# Reshaping an antibody Fv against riboflavin kinase

A phenylalanine in a glycine-rich loop was the most distinctive residue of this site on riboflavin kinase, from a bacterium of the candidate phyla. The site also included charged loop residues and helices bearing hydrophobic side chains.

Target sequence: MATDMRKKFELSGKVIRGEFVGRKLGYPTINVSGHHDLPYGVYVSIVTTSKGRFRGALHFGPRGTFGGEHPVLEVHLLDFRGDLYDETVCVDVYNRLRDIQAFKDLSALKEQIEKDIEQVALADVPLQ

Starting Fv: VH: EVQLEQSGAELMKPGASVKISCKATGYKITDGEHEWIKQRPGHSLEWIGEILEGYGITYYNEKVKGKVTFTADASSNTAYMQLSSLTSEDSAVYYCARKHGEDIYWGQGTTLTVSS VL: DIELTQSPATLSVTPGDSVSLSCRASQSVDQELHWYQQKSHESPRLLIKYATTSTSGIPSRFSGSGSGTDFTLSINSVETEDFGVYFCQQLETLTATFGGGTKLDIK

Backbone model:
Amino acid sequence: MATDMRKKFELSGKVIRGEFVGRKLGYPTINVSGHHDLPYGVYVSIVTTSKGRFRGALHFGPRGTFGGEHPVLEVHLLDFRGDLYDETVCVDVYNRLRDIQAFKDLSALKEQIEKDIEQVALADVPLQ
Amino acid sequence: EVQLEQSGAELMKPGASVKISCKATGYKITDGEHEWIKQRPGHSLEWIGEILEGYGITYYNEKVKGKVTFTADASSNTAYMQLSSLTSEDSAVYYCARKHGEDIYWGQGTTLTVSS
Amino acid sequence: DIELTQSPATLSVTPGDSVSLSCRASQSVDQELHWYQQKSHESPRLLIKYATTSTSGIPSRFSGSGSGTDFTLSINSVETEDFGVYFCQQLETLTATFGGGTKLDIK
Repeated sequence: MATDMRKKFELSGKVIRGEFVGRKLGYPTINVSGHHDLPYGVYVSIVTTSKGRFRGALHFGPRGTFGGEHPVLEVHLLDFRGDLYDETVCVDVYNRLRDIQAFKDLSALKEQIEKDIEQVALADVPLQ
Repeated sequence: EVQLEQSGAELMKPGASVKISCKATGYKITDGEHEWIKQRPGHSLEWIGEILEGYGITYYNEKVKGKVTFTADASSNTAYMQLSSLTSEDSAVYYCARKHGEDIYWGQGTTLTVSS
Repeated sequence: DIELTQSPATLSVTPGDSVSLSCRASQSVDQELHWYQQKSHESPRLLIKYATTSTSGIPSRFSGSGSGTDFTLSINSVETEDFGVYFCQQLETLTATFGGGTKLDIK
């Protein structure tokens, strides 16, 4: 399983503050601005910043399940604390974990975020 | 331009229900988050709750559980807040606000007066 | 819920004065704090986001500082259009809360 983790996309963008409700649930995100050309989904990623390289749980999809105009790329960085606001970062996107989905309540959303983070933490990706 | 246009002032009797609308222009209602805020005359702003359109999730201030319901209609590009079992404590100006990225946009407010 | 305490409740000044408005949180909100201006009969206007970042179109005389529990909105050389009420809002928790406001009055 770990030996099949492959880089699928490379992208970059300026970090703006994440607006994903996950911060209020204890999982803050960065929003990587710009036009990104990848399928919607949740991915394993590695984000290269001025403060190091970090595993990321990457979400790319429309704002809203009803087909919002501007897709949003947000990443929760594992083992990272700090602010990357206005910095340009590089993102190596690895295997897709799941599709974008709707949730019945915040508890269900939090549970899924925790599962995603666990999968990202266990992924065999090159941090160096 | 992004605009939020709220429904007009309401004069209501205690025990009734009212539905306040918030029509979005310049953005799709599903492309952001909507908050509702209450302001009684001479008082501070009180956060009522928000609707996370992308996830189909609503979250309310504990103080207003059972009194408010948020909905949204993508075809009319309009968010709604329904207040039930009105009392004089519900007399206030109600704002809708939309968060998108680092920006927040406010509606003009809807004045609700509940009087016998 | 996080309680936000704004002080002073009212501040009377002459145009040209410089002022500082305080917002203190009952527990840390990191930098998740916004400042709003509300003039009579208007909806609130976002001035400062995330404690220190000015919004587009806000005069440079407005600045924000602080993190954690102690936050300050500074206005250098108050102008007549600045009179009104100023609110802080925290967004660290699911239930966002507002401070009680500081009224900025002409002396």

Binder residues carry H: or L: for the heavy or light chain, and target residues have no prefix. Numbering is sequential along each chain and follows no antibody scheme. All structures and binding effects were computed, not measured, and may be mistaken.

## Step 1: H:G32H and L:E92S

H:G32H with L:E92S yielded a binder predicted to grip about as firmly as the starting design. Neither glycine nor histidine at H:32 held a lasting contact. In CDR-L3, serine gave up the glutamate's salt bridge to R23 and only grazed K24. That bridge seemed dispensable, as exposed ion pairs often are. The starting design remained the current lead.

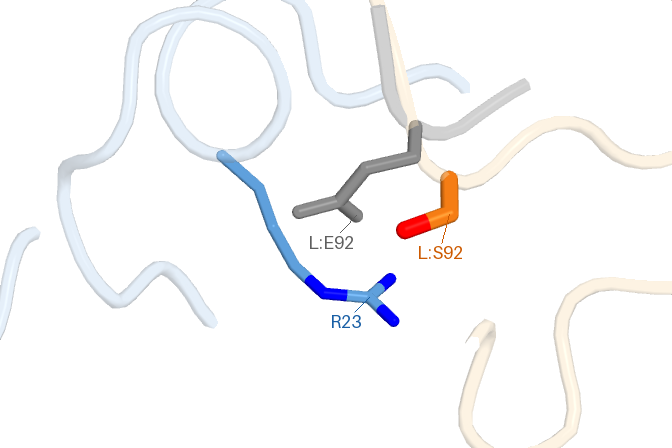
L:E92S beside R23, with the old side chain gray, the new one orange and target residues blue. The close-ups each come from a single predicted structure, whose polar contacts are dashed; the text goes by what most predictions agree on, which may be fewer bonds.

## Step 2: H:H100D

Assessed alone, H:H100D outperformed the current lead in predicted binding. The CDR-H3 histidine had merely brushed E19, whereas aspartate formed a salt bridge with R63, the likely source of the gain. CDR-H2 also adjusted: the backbone hydrogen bond of H:G54 moved from T65 to R63, and H:E53 took over at T65. The replacement was kept.

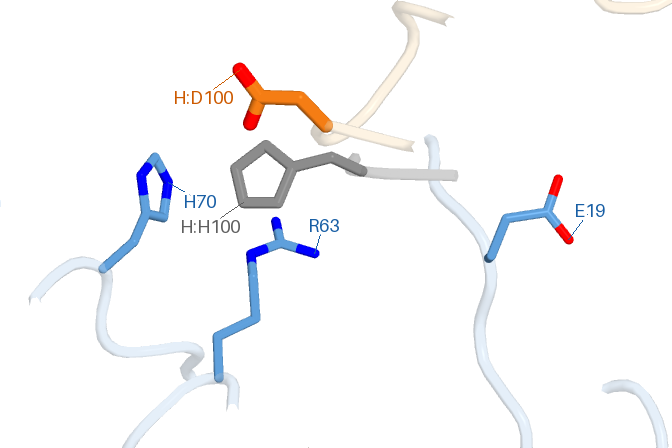
H:H100D with target residues E19, R63 and H70.

## Step 3: H:G32S, H:Y55S and H:Y59R

Together, H:G32S, H:Y55S and H:Y59R were predicted to reduce affinity sharply. The variant could not be placed reliably, so only the old contacts offered clues. H:Y55 had lain against V21, F103 and L109, hydrogen-bonding to E74 and the F103 backbone. H:Y59 had rested on L106, while H:G32 scarcely reached R63. Stripping both rings from this hydrophobic surface probably did the damage, and the set was dropped.

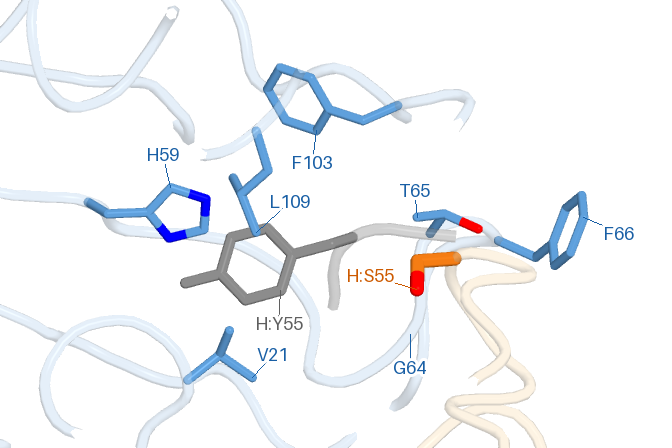
H:Y55S laid onto the earlier design's pose, with target residues including V21, F103 and L109.

## Step 4: H:G54Y, L:L91S and L:E92H

The mutant carrying H:G54Y, L:L91S and L:E92H was classed by prediction as affinity-enhancing. Where glycine had offered a backbone hydrogen bond to R63, tyrosine nestled against target residues H59, P62, R63 and I100 and hydrogen-bonded to that histidine. L:S91 bonded to E19, which the leucine had hardly touched, while L:H92 surrendered the R23 salt bridge.

Elsewhere, H:E33 paired with R63, and H:V2 and H:D100 met F66. Filling the space beside the glycine plausibly helped, although no replacement was isolated. All three were carried forward.

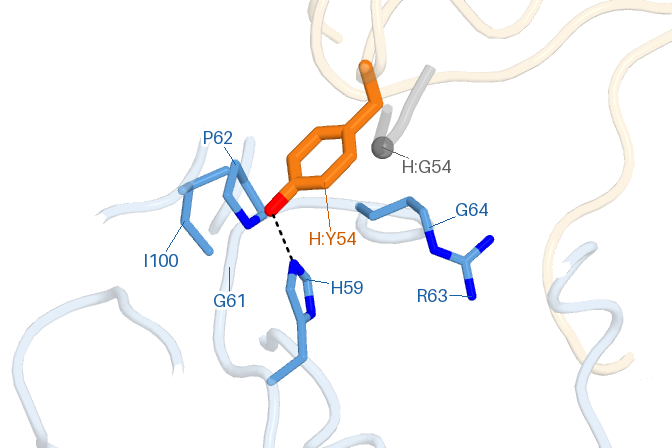
H:G54Y among target residues H59, P62, R63 and I100.

## Step 5: H:E33D, L:S91G and L:H92F

H:E33D, L:S91G and L:H92F gave a binder expected to hold less firmly than the current lead. Aspartate, a methylene shorter than glutamate, lost the salt bridge to R63, and glycine had no hydroxyl for E19. L:Y50 also lost its hydrogen bond to E19. New backbone bonds from L:G91 and L:F92 to R23 apparently did not compensate, and the variant was set aside.

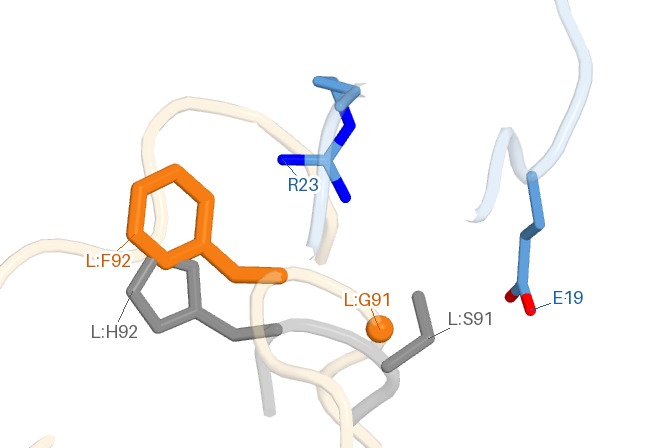
L:S91G and L:H92F with target residues E19 and R23.

## Step 6: H:D31Y, H:L52V and L:Y50S

With H:D31Y, H:L52V and L:Y50S, the modelled binder underperformed the current lead. H:Y31 kept the contacts with P62 and G64 and added E69, but the smaller H:V52 let go of V21. L:Y50 had leaned on R17 and bonded to E19, whereas serine only skimmed R17. The H:E33 bridge to R63 and the L:S91 bond to E19 also disappeared. These losses seemed to outweigh the added packing, and nothing was retained.

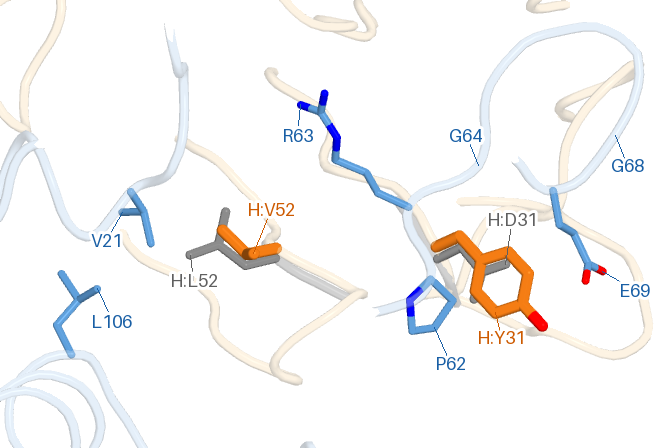
H:D31Y and H:L52V with target residues including V21, P62, G64 and E69.

## Step 7: H:D31H and L:H92Q

H:D31H with L:H92Q was predicted to leave affinity roughly unchanged. Histidine preserved the P62 contact and the backbone bond to G64, adding a hydrogen bond to T65. Glutamine bonded to R23, but L:S91 lost its bond to E19. The changes may have cancelled, or each may have counted for little. The current lead stood.

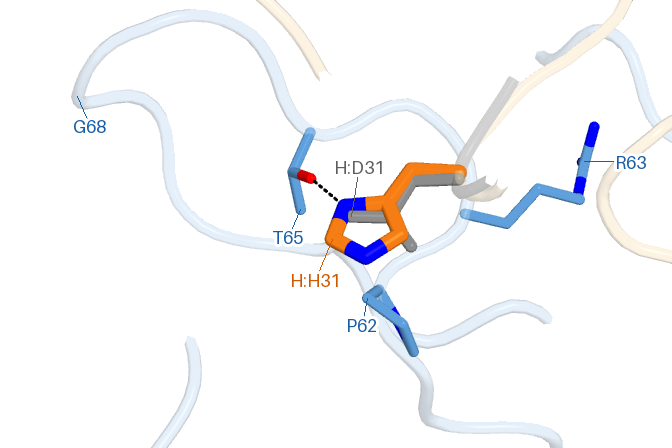
H:D31H with target residues P62, R63, T65 and G68.

## Step 8: H:D100E, H:Y105T and L:L94F

The computed classification for H:D100E, H:Y105T and L:L94F was affinity-reducing. H:D100 and H:Y105 had both pressed against F66, and neither successor did. L:F94 added V21 and L25 to the leucine's contacts with K24 and L106, yet H:Y54 parted from target H59 and L:Y50 lost its bond to E19. Uncovering F66 was one plausible cost among several. The set was discarded.

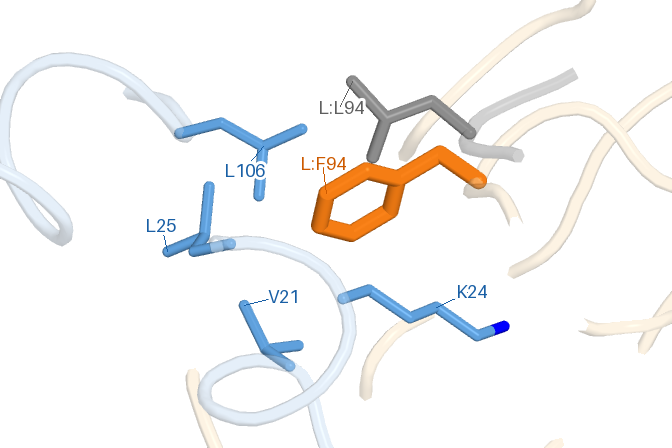
L:L94F with target residues V21, K24, L25 and L106.

## Step 9: H:Y54Q, H:Y59D and L:S91Y

H:Y54Q, H:Y59D and L:S91Y produced a binder with a far weaker predicted grip. The pose shifted, and H:E33 lost its bridge to R63. Glutamine still reached target H59 and bonded to E74, but abandoned P62 and I100. L:Y91 lay against K24 instead of bonding to E19, and H:D59 put a charge beside hydrophobic L106. Any of these could have contributed, and the current lead was unchanged.

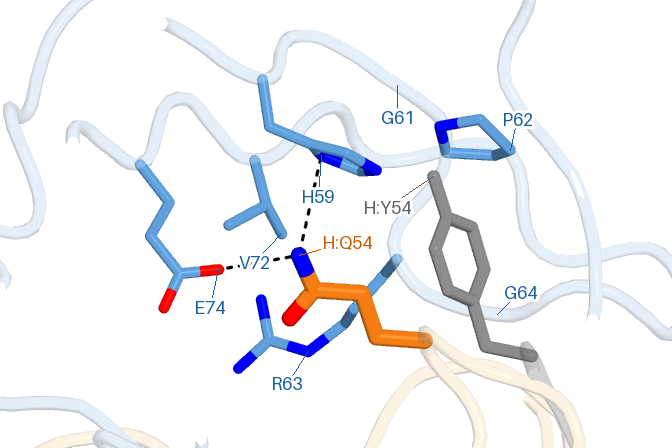
H:Y54Q with target residues including H59, R63, V72 and E74.

## Step 10: H:G32A and H:R98V

Assessed together, H:G32A and H:R98V beat the current lead in predicted binding. The glycine had made no stable contact, and the arginine had only brushed G64, T65 and F66. Alanine and valine both settled against F66, suggesting that its ring preferred compact, nonpolar neighbors. Both were kept, although the negative H:D100 now sat near the equally negative E69.

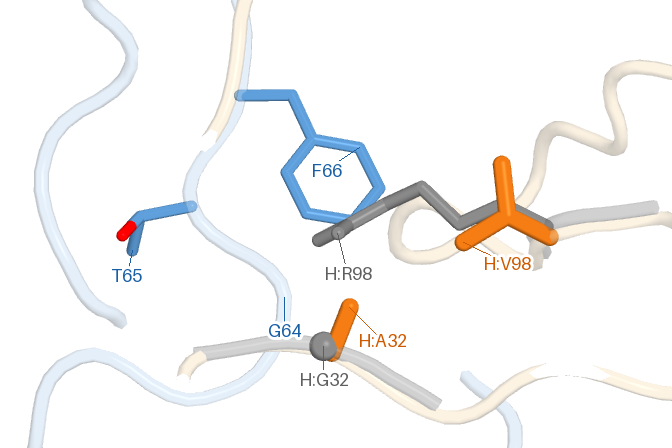
H:R98V and H:G32A with target residues G64, T65 and F66.

## Step 11: H:D31S

H:D31S was predicted to preserve affinity at about the same level. Serine traded packing against P62 for a hydrogen bond to its backbone, and the main-chain bond to G64 persisted. That bond needs no particular side chain, which probably explained the tolerance. The current lead kept its aspartate.

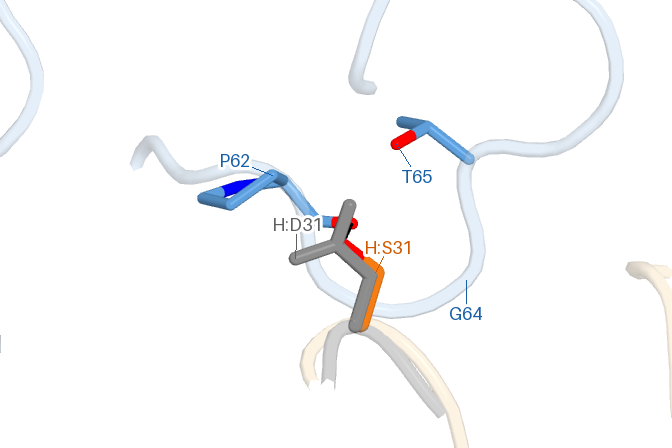
H:D31S with target residues P62, G64 and T65.

## Step 12: H:D31S, H:V98R and L:T93S

Prediction placed the combination of H:D31S, H:V98R and L:T93S in the affinity-reducing class. With arginine restored, both H:98 and H:A32 lost their packing against F66. H:S31 still bonded to G64 and had been neutral alone, while L:93 grazed K24 as either residue. The arginine was therefore the likeliest cause, though not a proven one. None was adopted.

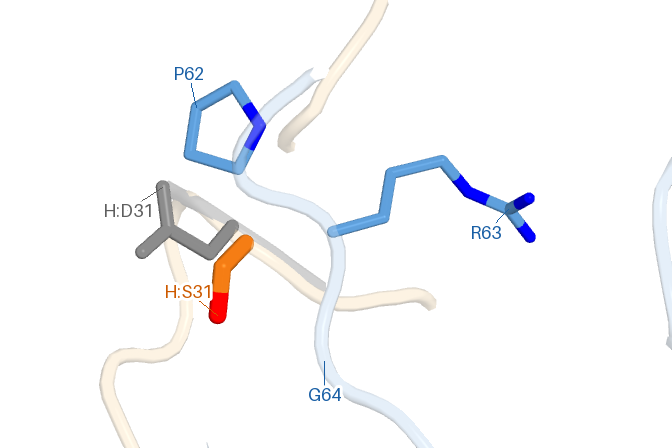
H:D31S with target residues P62, R63 and G64.

## Step 13: H:Y55L and L:L94F

H:Y55L with L:L94F yielded a binder modelled to grip less firmly than the current lead. Leucine kept the packing and backbone bond with F103 but lacked the tyrosine's reach to F20, R63 and L109. Neighboring H:Y54 also came away from target H59 and P62, while L:F94 added V21. Both variants containing L:F94 had lost the contact between H:Y54 and the histidine, so the blame could not rest on H:Y55L alone. The pair was dropped.

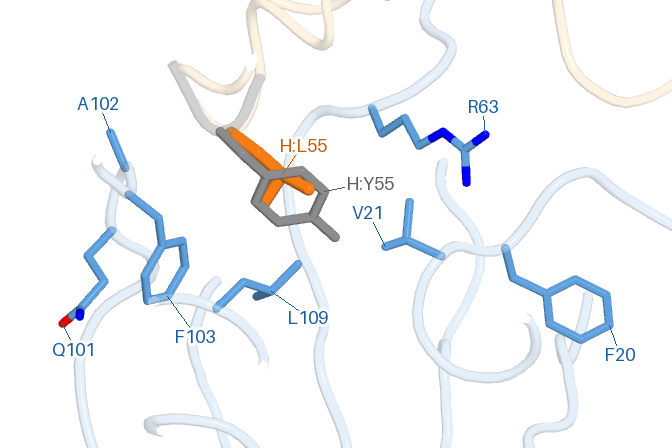
H:Y55L with target residues including F20, R63, F103 and L109.

## Step 14: H:I57V, H:G101T and L:E32Y

On assessment, H:I57V, H:G101T and L:E32Y were predicted to outperform the current lead. Valine released L109 but stayed against F103, D105 and L106. Threonine replaced the glycine's faint contacts with a hydrogen bond to E69. L:Y32 exchanged the R23 salt bridge for packing against both R17 and R23, while L:Q31 gained contact with R17 and L:Y50 packed against E19. Aromatic rings sit well against arginines, which may have contributed alongside the new hydrogen bond. All three were kept.

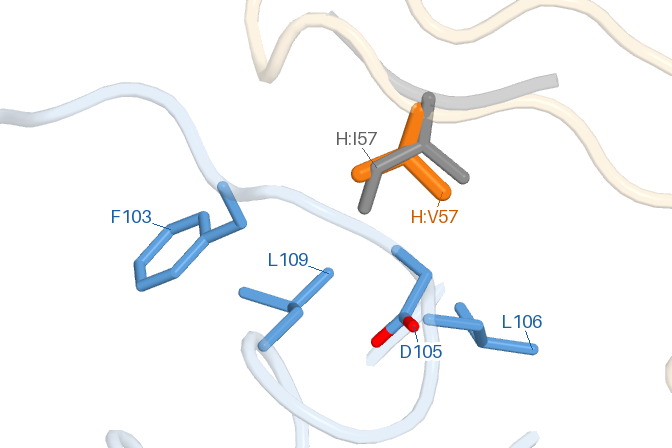
H:I57V with target residues F103, D105, L106 and L109.

## The resulting design

The best design came from step 14 and was predicted to bind far better than the start, with a confidently modelled interface. It carried H:G32A, H:G54Y, H:I57V, H:R98V, H:H100D, H:G101T, L:E32Y, L:L91S and L:E92H.

Its sequence: VH: EVQLEQSGAELMKPGASVKISCKATGYKITDAEHEWIKQRPGHSLEWIGEILEYYGVTYYNEKVKGKVTFTADASSNTAYMQLSSLTSEDSAVYYCAVKDTEDIYWGQGTTLTVSS VL: DIELTQSPATLSVTPGDSVSLSCRASQSVDQYLHWYQQKSHESPRLLIKYATTSTSGIPSRFSGSGSGTDFTLSINSVETEDFGVYFCQQSHTLTATFGGGTKLDIK

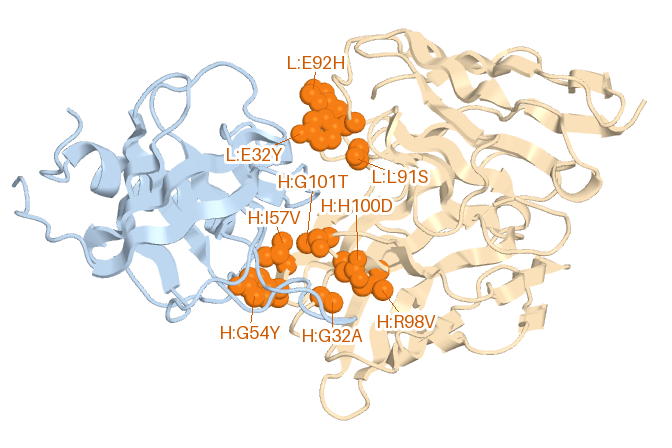
The whole final complex, with the target pale blue, the binder pale orange and side chains that differ from the start as orange spheres.

## What this target wants from a binder

The predictions favored enclosing F66, with small nonpolar side chains at H:32 and H:98 and aspartate alongside at H:100. In CDR-H2 they favored tyrosines: H:54 against target H59, P62 and I100, H:55 against F103 and L109, and H:59 against L106. Leucine at H:52 covered V21, and valine sufficed at H:57.

The preferred polar partners were glutamate at H:33 for R63, hydroxyls at L:50 and L:91 for E19, and threonine at H:101 for E69. R23 did not appear to need an acidic partner, and tyrosine at L:32 lay against it and R17. H:31 and L:92 tolerated some variety.

The predictions argued against arginine at H:98, removing the CDR-H2 rings, shortening H:33, H:52 or L:50, and aromatic bulk at L:91 or L:94. Most of these preferences came from grouped replacements, so each remains an inference.